The starting design was a nanobody that sat with its CDR2 loop against a helix of its target, a PemK-like, MazF-like toxin of a type II toxin-antitoxin system from Bacillales. All structures and outcomes here were computed, so they are plausible predictions that no measurement has confirmed.

Target: MYVEIGDIFWFDVTYPSTGETETRPVVIIDIIDDTPVFATFATITGSNIKDFNDRFDKWKVPLFQWEHAGLEKGSYVKANCIAQVEASAFKKEDYIGKIHPYDLKNVNKKVEEFINSEEDPW

Starting binder: DVQLVESGGGLVQPGGSLRLSCAASGDTSAILKTGWYRQAPGKQRELVATITFLGGTNYADSVKGRFTISRDNAKNTVYLQMNSLRPEDTAVYYCNARKLIGIGPTEHYWGQGTLVTVSS

The predicted pose of the binder on its target:
Amino acid sequence: MYVEIGDIFWFDVTYPSTGETETRPVVIIDIIDDTPVFATFATITGSNIKDFNDRFDKWKVPLFQWEHAGLEKGSYVKANCIAQVEASAFKKEDYIGKIHPYDLKNVNKKVEEFINSEEDPW
Amino acid sequence: DVQLVESGGGLVQPGGSLRLSCAASGDTSAILKTGWYRQAPGKQRELVATITFLGGTNYADSVKGRFTISRDNAKNTVYLQMNSLRPEDTAVYYCNARKLIGIGPTEHYWGQGTLVTVSS
Repeated sequence: MYVEIGDIFWFDVTYPSTGETETRPVVIIDIIDDTPVFATFATITGSNIKDFNDRFDKWKVPLFQWEHAGLEKGSYVKANCIAQVEASAFKKEDYIGKIHPYDLKNVNKKVEEFINSEEDPW
Repeated sequence: DVQLVESGGGLVQPGGSLRLSCAASGDTSAILKTGWYRQAPGKQRELVATITFLGGTNYADSVKGRFTISRDNAKNTVYLQMNSLRPEDTAVYYCNARKLIGIGPTEHYWGQGTLVTVSS
């Protein structure tokens, strides 16, 4: 299956800190055209007022056009929660939509800030 | 699982120019940031310039306006163009790549270094 930057998919994410797996929306932020093709993604989350760190997370980027992107509620990209997988791991049936270009610009800016902070992902 | 090989070092007079290359081979996936560091004799290694996978660059104050970092993705190579070289730029220059390891921490990979000598 062919993936593009800005595509949003449902994807099973395993969190390093807990080992737990959750199905979450993720957005493709980079494609490495190699053999095999690789895709870098950042995870998407909704508001969660029960998560102590959620409201103080400096790496959250609001998606202003979340509805246009096919998401069901107000959503954020977590710029620090990035990973790379083979592009073949994404399935056509899990496709949600495409992030709005304005939101992608904001995501890329925050991802740049995260990378330059030298903090570990996740 | 990624190898970095620097080249382009040498002897140059003050005011001269050199272009360093850092060629990456092996598993070049998931590199978040590539950078140049330098270490003069008796000093600690210091950051010179970095470039992220999204193209953002950063420079040490001592080299701003004189050095330019760039990347050629087709060749898996990062360059450091060094202009207006000064004796204090004399050092071994090292390439570093910061790479994602699965979902989790990053690791740093280093090249063997290339010597730059700026002398009359």

Numbering is sequential along each chain, not by an antibody scheme. The binder's Thr52, Phe53 and Leu54 covered the target helix from Asn108 to Ile115. CDR1 met target Gln84, while CDR3 reached target Pro16, Ala83 and the C-terminal tail.

The first candidate, T52S with L54F in CDR2, ranked far lower than the start. Serine kept the hydrogen bond to target Glu112 but lost threonine's packing against Glu112 and Ile115. Phe54 touched the same helix residues as leucine, while neighboring Phe53 lost target Ile29 and Val111. Either edit could have been responsible.

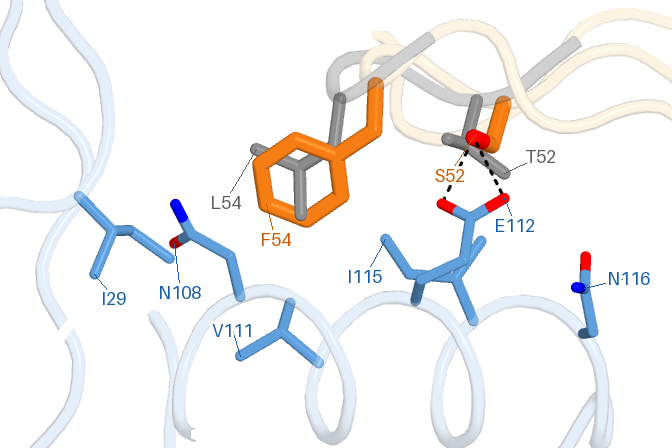
T52S and L54F near target Val111, Glu112 and Ile115, with old side chains gray, new ones orange and target residues blue. Each close-up shows one of several predicted models, with close polar atoms joined by dashes; the text goes by what most predictions agree on, which may be fewer bonds.

Pairing T52S with L32F in CDR1 was computed to be strongly unfavorable. Phe32 rested on target Ile115, which leucine had only grazed, and Ser52 still bonded to target Glu112. However, the binder's Arg98 lost its hydrogen bonds to the target backbone, which may have outweighed the added packing.

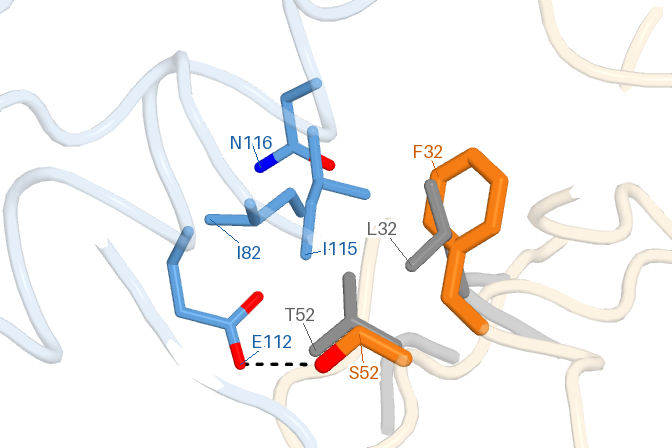
L32F and T52S near target Ile82, Glu112 and Ile115.

T52N with R98H in CDR3 also ranked far lower than the start. Asn52 lacked threonine's hydrogen bond to target Glu112. His98, shorter than arginine, merely brushed target Glu118 and no longer bonded to the backbone of Ile115 and Glu119. Both losses probably mattered.

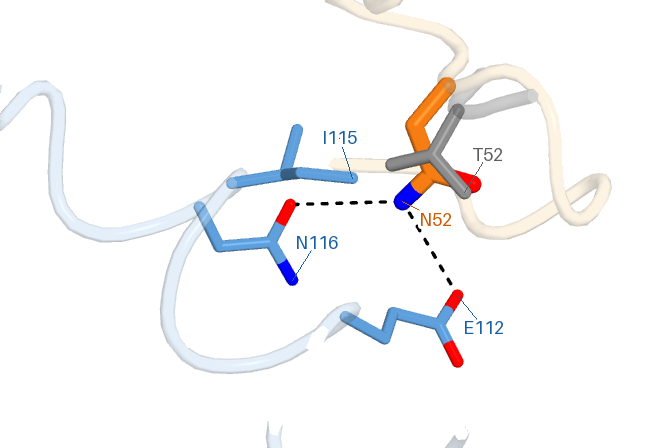
T52N beside target Glu112, Ile115 and Asn116.

A candidate with F53L in CDR2 and P105V in CDR3 ranked higher and became the running best. The smaller Leu53 kept target Asp30 and Ile115, giving up Ile29 and Val111 for Thr40. Pro105 had skimmed target Asp120, whereas valine had no stable partner. The contacts did not reveal which edit helped.

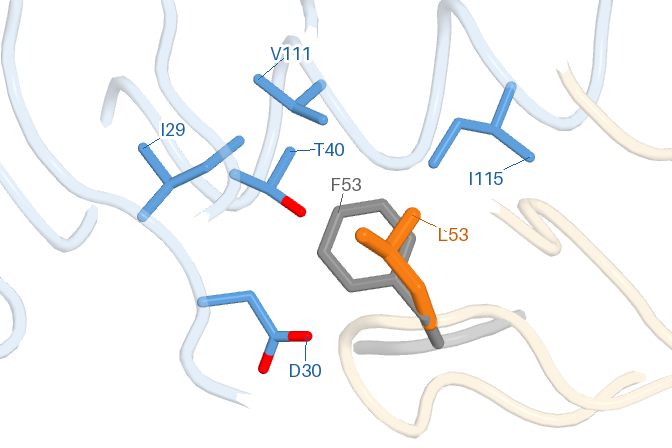
F53L among target Ile29, Asp30, Thr40, Val111 and Ile115.

Adding A30G in CDR1 was computed to be favorable, and the edit was carried forward. Glycine preserved the backbone hydrogen bond to target Gln84 while shedding alanine's packing against it. Removing the methyl group may have let the loop settle more comfortably on this strand.

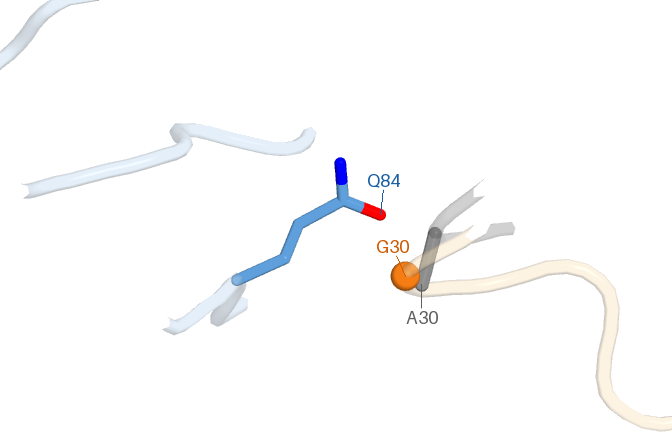
A30G beside target Gln84.

With L100R in CDR3, the design ranked far lower than the running best. Leucine had lain against target Ile82 and Ala83, and the arginine variant could not be placed reliably. A long, charged side chain probably suited this nonpolar patch poorly.

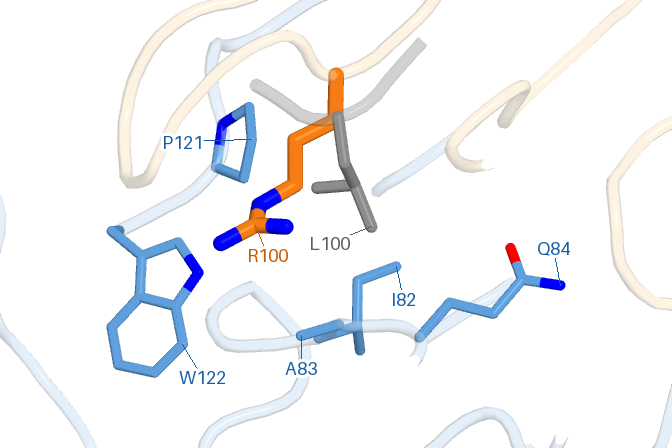
L100R near target Ile82, Ala83 and Pro121.

Together, G30L and L53Y were computed to be highly unfavorable. Leu30 pressed on target Gln84 without glycine's backbone hydrogen bond, and Tyr53 traded target Thr40 for Ile32 and Ile115. The binder shifted, taking its framework residue Tyr37 off target Pro121 and Trp122. Extra bulk at either site could have displaced it.

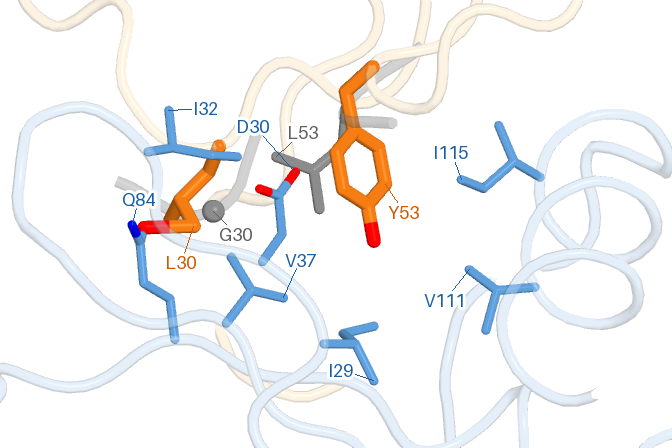
G30L and L53Y near target Asp30, Ile32, Gln84 and Ile115.

L53I left the ranking essentially unchanged, so leucine stayed. Isoleucine held on to target Asp30 but not Thr40, suggesting that the Thr40 contact was dispensable with an aliphatic side chain of this size.

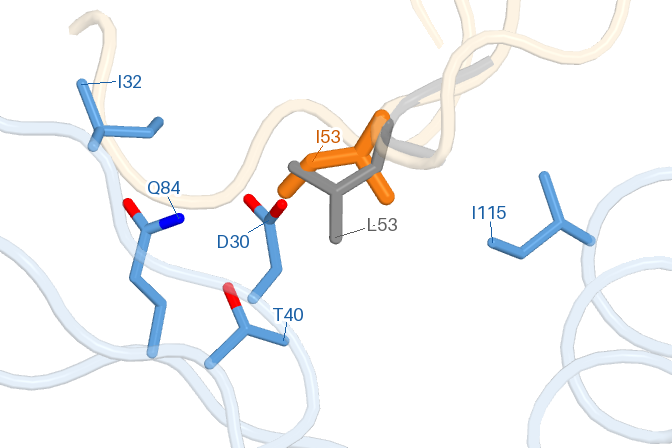
L53I near target Asp30 and Thr40.

The CDR1 edit T34M ranked higher and joined the running best. Neither threonine nor methionine made lasting contact with the target, so any effect was presumably indirect. Elsewhere, the binder's framework Lys75 gained a salt bridge to target Asp30 and leaned against Ile32.

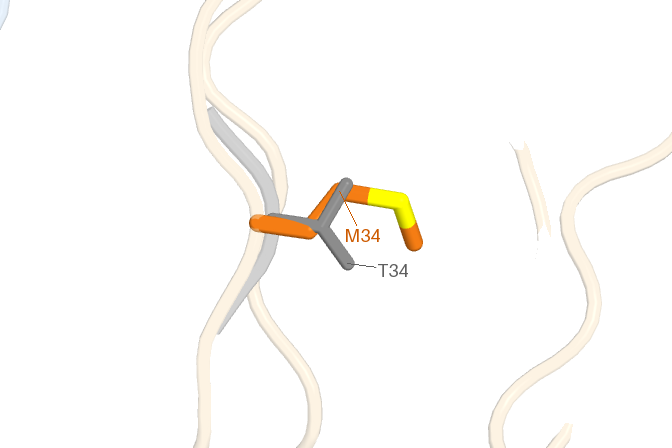
T34M, with no target residue close enough to draw.

The next candidate, L100V, ranked far lower. The shorter valine lost target Ile82 and Ala83 and only grazed Pro121. As the binder moved, its Leu32 left target Ile115 and its Tyr37 left the tail. Nonpolar character apparently was not enough without leucine's reach.

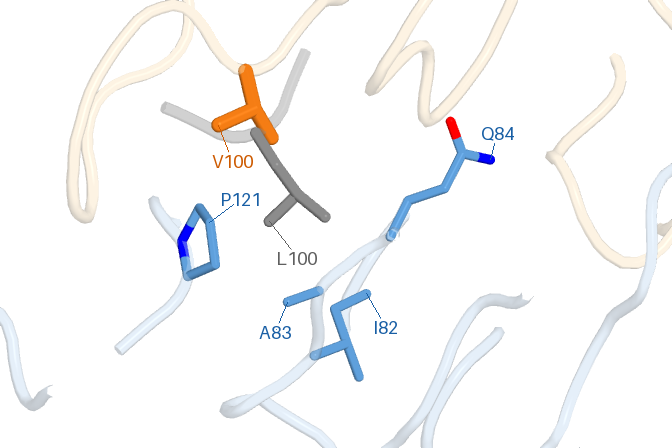
L100V near target Ile82, Ala83 and Pro121.

Combining L53M with G104L in CDR3 was computed to be very unfavorable. Met53 kept target Thr40 and exchanged Asp30 for Ile115. Gly104 had formed a backbone-to-backbone hydrogen bond with target Ile82, whereas Leu104 touched target Pro16 in a shifted pose. The lost bond was a plausible cause, though methionine may have contributed.

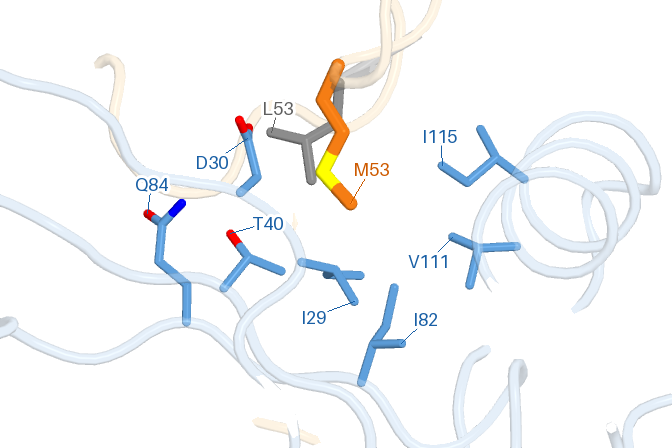
L53M near target Asp30, Thr40 and Ile115.

G55I in CDR2 with G104D likewise ranked far lower. Binder position 55 hardly met target Glu112 before or after. Asp104 gave up the backbone bond to target Ile82 and lay against Pro16 and Trp122, largely nonpolar company for a carboxylate. The pose shifted again, costing the binder its Leu32 and Tyr37 contacts.

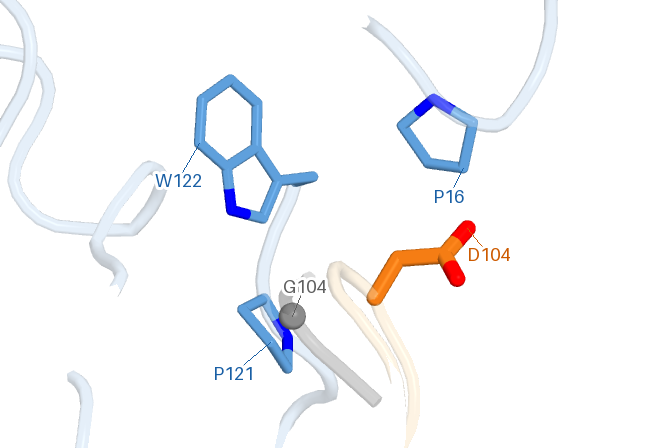
G104D near target Pro16, Pro121 and Trp122, with the old binder laid onto the new pose.

L100F was computed to be unfavorable. Phenylalanine retained target Ile82 and Ala83 and added Pro121, yet the binder moved and its Leu32 and Tyr37 came away. The ring seemed to offer suitable chemistry but too much bulk.

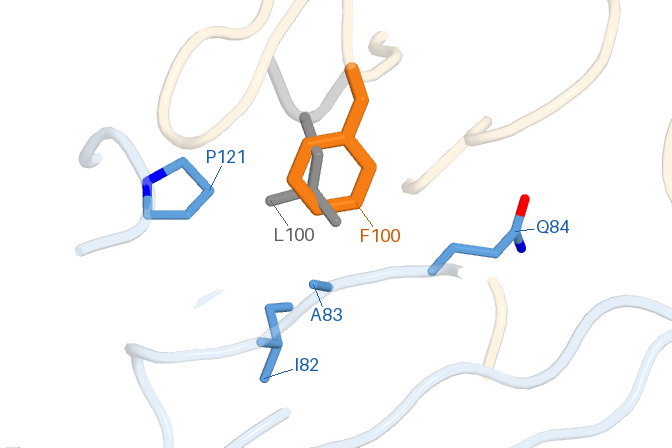
L100F near target Ile82, Ala83 and Pro121.

V105P, restoring the starting residue, ranked lower. Valine had only brushed target Pro16 and proline only brushed Asp120, so direct contacts explained little. Proline's constrained backbone may have reshaped CDR3, since the pose shifted and the binder's Leu32 and Tyr37 again lost their partners. In this background, valine was preferred in its own right.

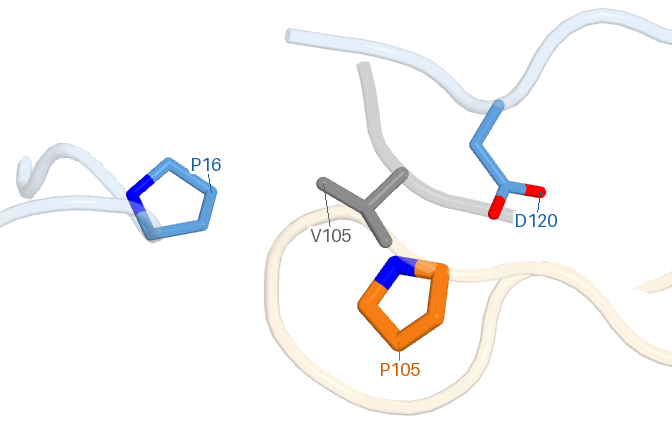
V105P near target Pro16 and Asp120.

A candidate with G104F and H108M, both in CDR3, was computed to be strongly unfavorable. In the running best, Gly104 bonded to the backbone of target Ile82, while His108 hydrogen-bonded to target Glu118 and rested on Pro121. The edited binder had no dependable placement, so its contacts could not be read. The ring may have crowded a spot where the two backbones met closely, and methionine lacked histidine's hydrogen bond donor, but neither edit was tried alone.

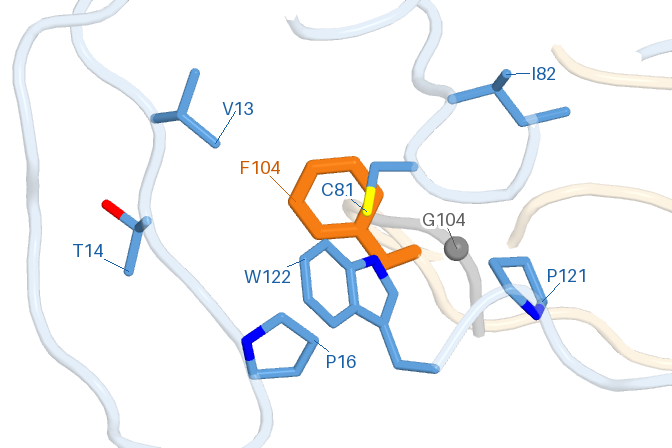
G104F near target Pro16, Ile82, Pro121 and Trp122.

The best design overall carried A30G, T34M, F53L and P105V. It ranked far higher than the start, with a confidently predicted interface.

Final binder: DVQLVESGGGLVQPGGSLRLSCAASGDTSGILKMGWYRQAPGKQRELVATITLLGGTNYADSVKGRFTISRDNAKNTVYLQMNSLRPEDTAVYYCNARKLIGIGVTEHYWGQGTLVTVSS

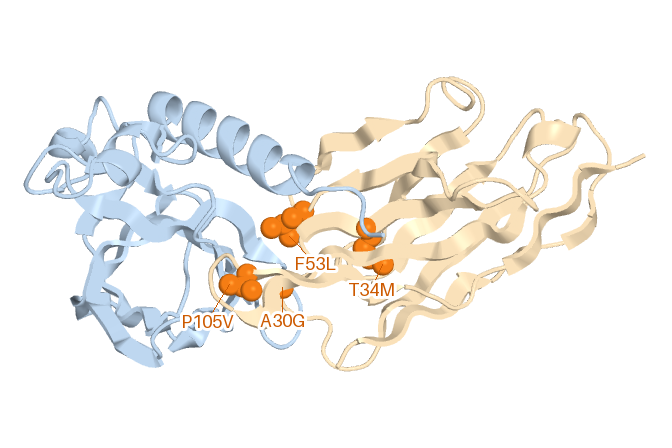
The final complex, with the target pale blue, the binder pale orange and side chains that differ from the start as orange spheres.

Taken together, the predictions favored a binder that held the target's helix, its Ile82 to Gln84 strand and its tail at once. Along the helix, the binder's Thr52 and Gly56 backbone hydrogen-bonded to target Glu112, Leu32 and Leu54 supplied nonpolar packing, and Lys33 and Arg98 bonded to the target backbone. Beside target Asp30, leucine or isoleucine suited binder position 53, with Lys75 providing the opposite charge.

Along the strand, the predictions favored glycine at binder positions 30 and 104 for backbone hydrogen bonds, and leucine at 100, alongside Ile103, to cover target Ile82 and Ala83. At the tail, the binder's aromatic Tyr37 and Trp110 lay against target Pro121 and Trp122, while its Arg98 and His108 engaged target Glu118. Binder Met34 and Val105 were preferred despite little or no direct contact.

The predictions argued against arginine, valine or phenylalanine at binder position 100 and proline at 105. Replacing Thr52, Arg98, Gly104 or His108, or putting leucine at 30, also fared poorly, although only ever alongside another edit. New contacts with the tail never compensated for a shift that pulled the binder's Tyr37 away from it.